# Reading the interface of a nanobody and a DUF4817 domain

The target is a DUF4817 domain-containing protein from Streptomycetaceae, possibly just one domain of it.

Target sequence: MNFTVIAHAVEVDHGIKRLSMRFIKKYAAPGRQRLSAELCDEISKEFDKLGLITLPRRLPTSENEYVFVIEKSSTLGQTVAIASTLAALDKLGQSPLPRLFDNYPEALGHLGS

Starting nanobody: QVQLVESGGGLVQTGDSLRLSCAASGRTDSRYAFGWFRQAPGKERELVAAINVLIDIAYYADFAKGRFTISRDNAKNMLYLRMSSLKPEDTAVYYCAAIGDPAYIDEPERYEYWGQGTQVTVSS

Both chains are numbered sequentially, not by an antibody scheme. The target's site includes a charged patch (D48, K49, R57, K72) and a largely nonpolar helical face running from Q78 to L92. All structures here are predicted, and all effects on binding are computed from them rather than measured.

Each candidate is compared with the baseline, the best design so far. Mutations are always in the binder.

## CDR3 and CDR2 at the site

Is the E109→Q candidate predicted to bind more tightly than the baseline? No, about as tightly, so the starting design stays. E109 in CDR3 only grazes target K45, and glutamine makes no lasting contact. The charge here seems to matter little.

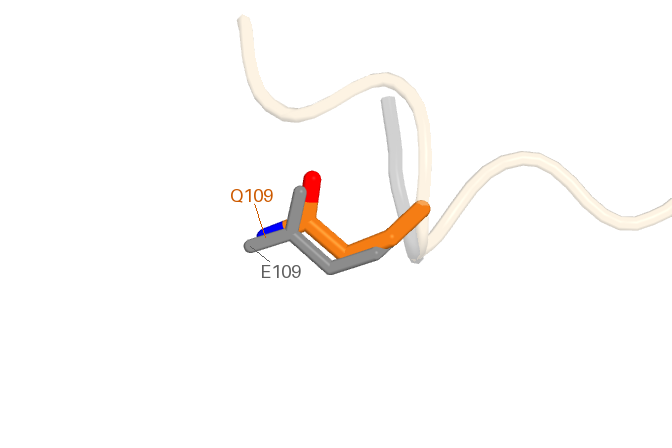
E109→Q, with no target residue near enough to draw; close-ups show the old side chain in gray, the new in orange and target residues in blue. Each close-up shows one of several predicted models, with close polar atoms joined by dashes; the text counts only contacts that most of the models share.

Is modelled binding tighter or looser after L54→F? Looser, and the mutation is dropped. L54 in CDR2 rests against target Q78 and I82, while the phenylalanine candidate cannot be placed reliably. A rigid ring may fit poorly where leucine sits.

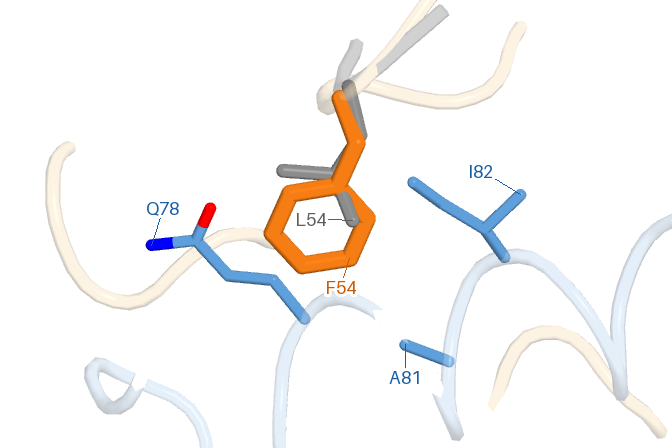
L54→F beside target Q78, A81 and I82.

## CDR1 and the charged patch

Does R31→Y cost any predicted binding? No, it gains binding and becomes the baseline. R31 forms a salt bridge with target D48 and a hydrogen bond to its backbone, but also brings a positive charge close to target K72. Tyrosine has no stable contact, while binder Y32 gains packing against target Q78. Relieving the repulsion may be worth more than the salt bridge.

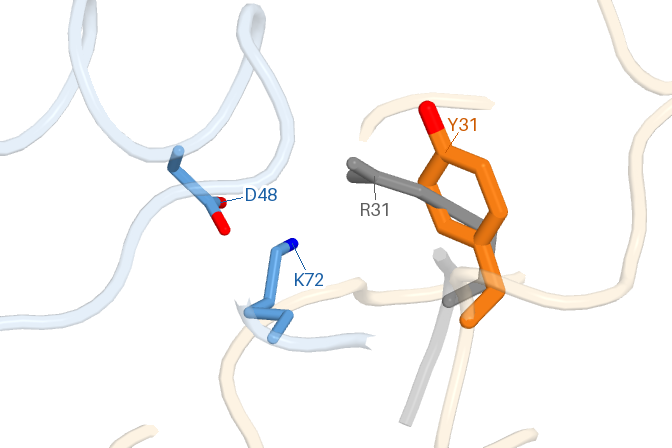
R31→Y with target D48 and K72.

Is S30→N expected to disrupt association with the target? No, it strongly promotes it and is carried forward. Asparagine keeps serine's backbone hydrogen bond to target K72, adds one to the backbone of target K49 and lies against target G51. Binder Q1 and Y31 also gain contacts on this patch, though K65, P102 and D106 each lose one elsewhere. The longer amide probably reaches a partner that serine cannot.

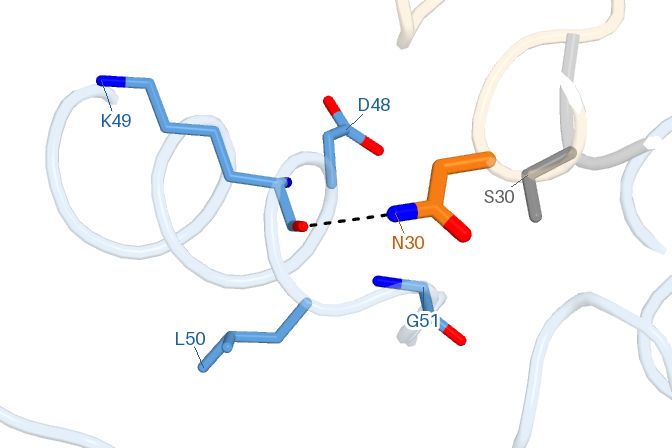
S30→N with target D48, K49, L50 and G51.

## Position 104 in CDR3

Does the Y104→F candidate bind more tightly in the model? No, less tightly, and tyrosine stays. Y104 both packs against and hydrogen-bonds to target R58. Phenylalanine lies against target R57 and R58 but has no hydroxyl for that bond. Binder Q1 and Y31 also lose contacts, while G100, P102 and A103 gain some.

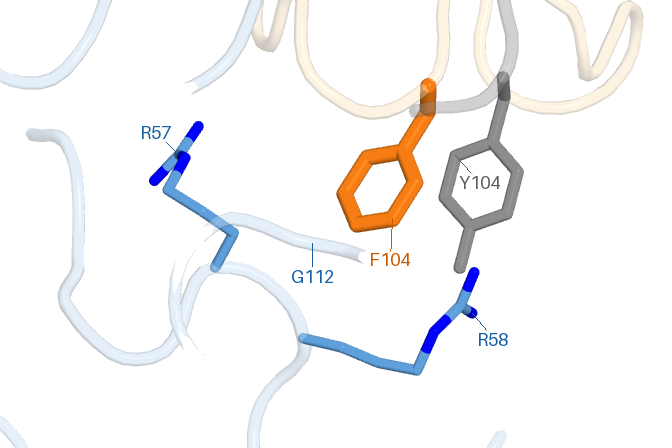
Y104→F with target R57, R58 and G112.

Tighter or looser predicted binding after Y104→Q? Looser, so the baseline stands. Glutamine leaves target R58 for S113, and binder D101 loses a salt bridge with target R58. Since neither a plain ring nor a polar amide matches tyrosine, the position probably benefits from having both ring and hydroxyl.

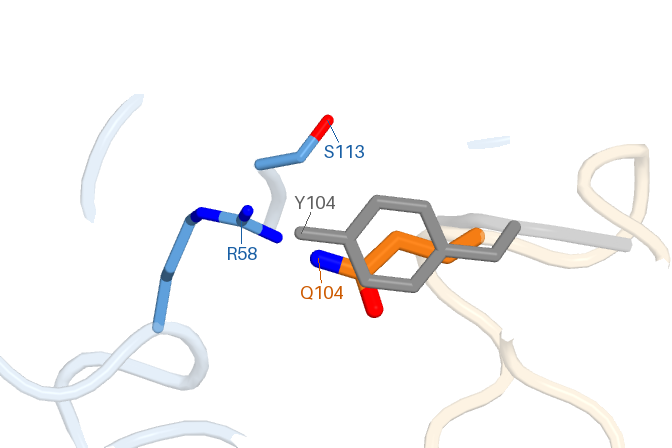
Y104→Q with target R58 and S113.

## CDR2 and its neighbouring loops

Does L54→P cost anything in computed binding? Yes, a great deal, and it is discarded. Leucine's contacts with target Q78 and I82 give way to a complex with no dependable arrangement. Proline has less reach and restricts the backbone, which could distort CDR2.

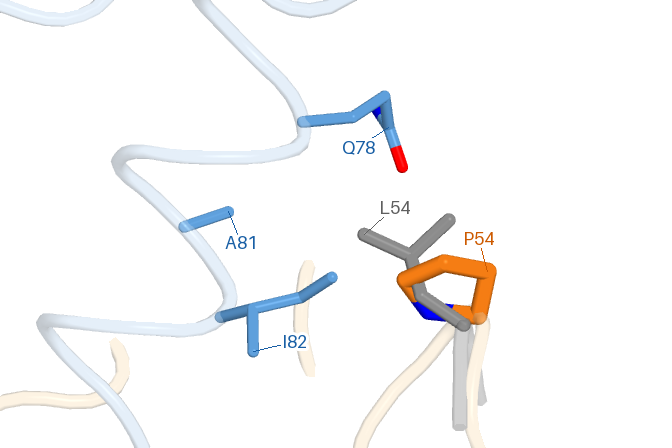
L54→P beside target Q78, A81 and I82.

Is Y32→F/I55→L/I57→V/E112→R predicted to disrupt association? Yes, and none of the four is kept. In CDR1, F32 still lies against target K72 and A81 but loses tyrosine's hydrogen bond to the K72 backbone and its contact with target Q78. In CDR2, L55 extends its packing from target I82 to T85 and L86, and V57 retains target L89 and P96. In CDR3, R112 turns repulsion from target D48 into a salt bridge.

Binder Q1 and N30, however, lose their hydrogen bonds to the backbone of target K49. The lost bonds may outweigh the gains, but no single mutation can be blamed.

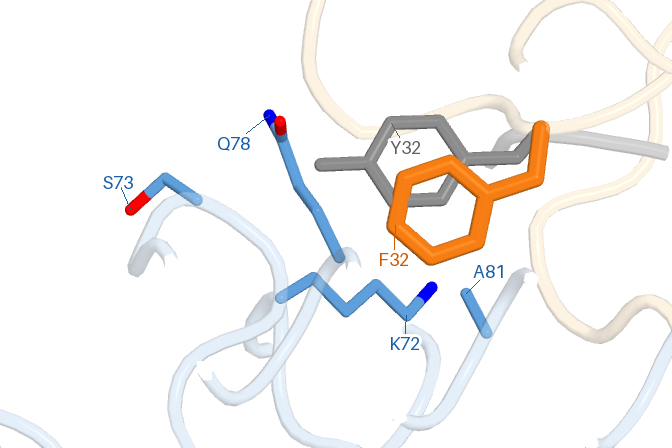
Y32→F with target K72, S73, Q78 and A81.

## CDR3 and CDR1 around the charged patch

Is the G100→R candidate expected to bind more tightly? No, far less tightly, so glycine stays. G100 in CDR3 just brushes target D48, R57 and K72, and with arginine the model finds no convincing placement. A long, positive side chain probably lacks room here and would approach two like charges.

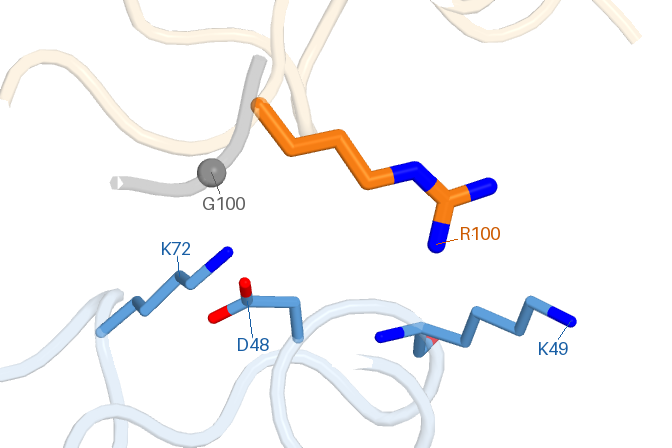
G100→R with target D48, K49 and K72.

Tighter or looser modelled binding after Y31→L/I99→R/P102→A/E112→D? Much looser, and the set is dropped. In the baseline, Y31 rests on target D48, I99 has no regular partner, P102 lies against target S84 and T85, and E112 sits near the like charge of target D48. The candidate's position is too uncertain to show which change does the harm.

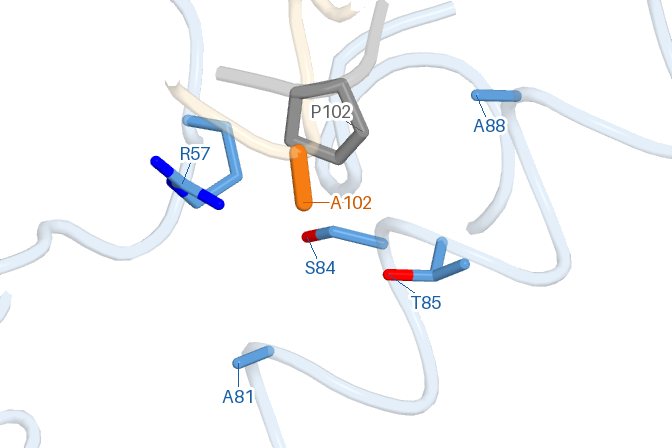
P102→A with target R57, A81, S84, T85 and A88.

Does D29→S/Y31→Q/P102→S/P108→E cost any predicted binding? No, it gains, and all four enter the baseline. S102 replaces proline's packing with a hydrogen bond to target T85, a natural pairing of two hydroxyl residues. Q31 gives up tyrosine's contact with target D48, and positions 29 and 108 hold no steady contact before or after.

Binder N30 gains hydrogen bonds to target K72 and the backbone of target D48, though it loses target G51 and binder Q1 loses target K49. The new bonds plausibly help, but the credit belongs to the whole set.

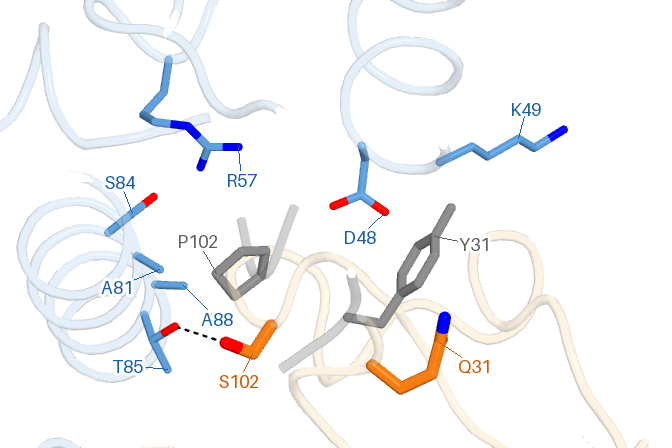
P102→S and Y31→Q with target D48, K49, R57, S84 and T85.

Does D101→L disrupt association in the model? Yes, severely, and aspartate is retained. D101 forms a salt bridge with target R57, despite lying near the negative charge of target D48. With leucine, no trustworthy complex emerges. A nonpolar side chain cannot pair with arginine, and that loss probably outweighs any relief from repulsion.

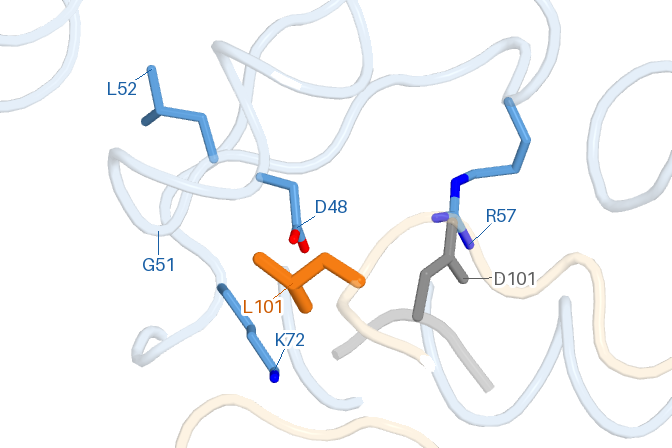
D101→L with target D48, R57 and K72.

## Along the helical face

Is the L54→R/I55→V/Y59→S/G100→Y candidate predicted to bind more tightly? No, far less tightly, and the baseline stands. Beforehand, L54, I55 and Y59 cover target Q78, I82, L89, L92 and Q94, while the G100 backbone hydrogen-bonds to target K72. Afterwards the binder has no reliable placement. Added charge, smaller packing residues and bulk at 100 could each contribute.

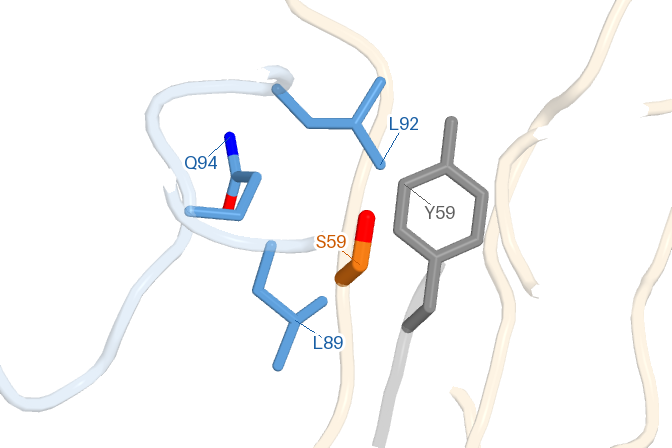
Y59→S with target L89, L92 and Q94.

Tighter or looser computed binding after Y59→L? Looser, so tyrosine stays. Both residues touch target L89, L92 and Q94, so the partners alone do not explain the result. The broad ring may cover them better, and binder E112 also comes near the like charge of target D48 in this candidate.

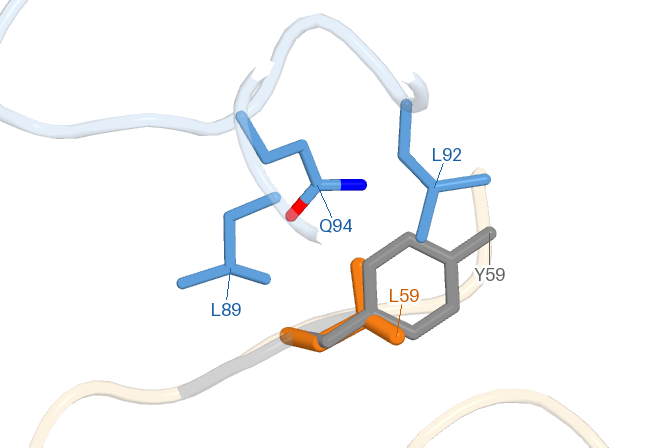
Y59→L with target L89, L92 and Q94.

Does S102→N cost any predicted binding? Yes, much is lost, and serine stays. The binder shifts, and asparagine abandons target T85 to hydrogen-bond with target D48 and the backbones of target L52 and T54. Binder E107 gains a salt bridge with target R58, but N30 loses its bonds to target D48 and K72, and A103 leaves target S84. New bonds at one residue apparently do not repay the displacement.

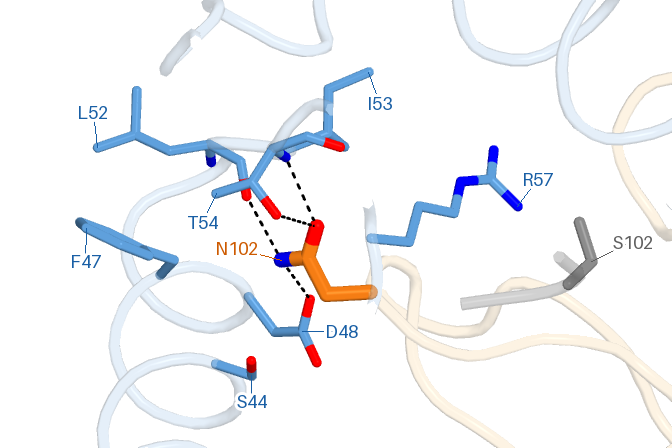
S102→N, with the old binder laid onto the new pose, near target D48, L52, I53 and T54.

Is L54→M expected to disrupt association? Yes, greatly, and leucine stays. Methionine keeps target I82 but trades Q78 for A81. Binder Y104 also loses the packing it has by now against target S113, and binder E112 approaches target D48. These modest changes hardly explain so large a loss, although the failures of phenylalanine and proline also suggest that leucine's branched shape matters.

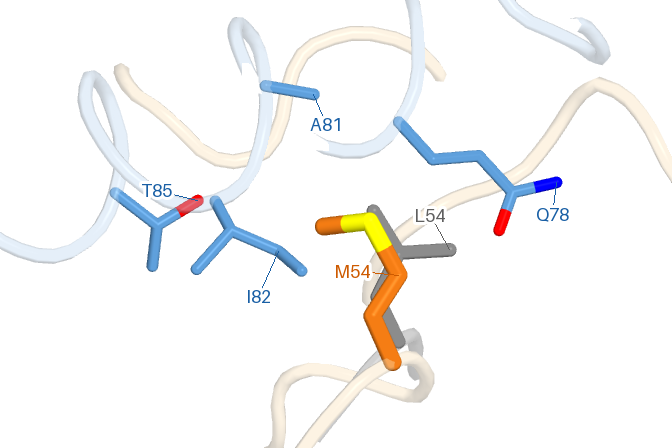
L54→M beside target Q78, A81, I82 and T85.

## What this target wants

The best design is the baseline formed by D29→S/Y31→Q/P102→S/P108→E, which also carries S30→N. Its modelled interface is confident, and it is predicted to bind far better than the starting nanobody.

Final sequence: QVQLVESGGGLVQTGDSLRLSCAASGRTSNQYAFGWFRQAPGKERELVAAINVLIDIAYYADFAKGRFTISRDNAKNMLYLRMSSLKPEDTAVYYCAAIGDSAYIDEEERYEYWGQGTQVTVSS

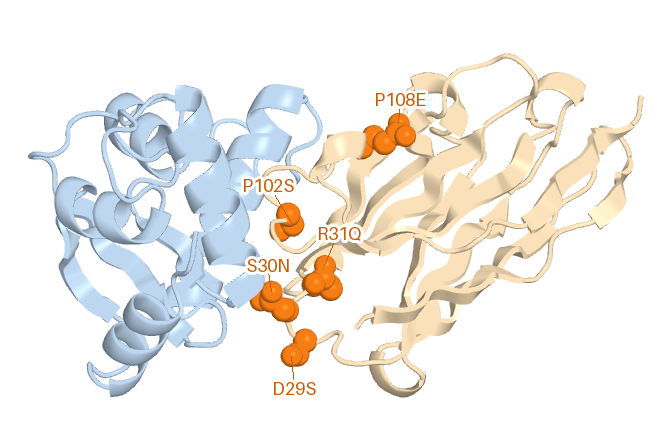
The final complex, with the target in pale blue, the binder in pale orange and side chains that differ from the start as orange spheres.

On the helical face, the predictions favor well-fitted nonpolar side chains: binder L54 against target Q78 and I82, and an aromatic Y59 over target L89 and L92. Binder I55 and I57 complete this surface but are never tested alone. A small, polar S102 suits target T85.

At the charged patch, they favor an amide at binder position 30, bonding to target D48, K49 and K72, and a neutral residue at 31. Binder Y32 and G100 also bond to target K72, while an acidic D101 pairs with target R57. Position 104 does best as tyrosine, which finally contacts target S113.

The predictions argue against arginine at binder position 31, bulk at 100, removing the charge at 101, asparagine at 102, and even conservative replacements of L54 or Y104.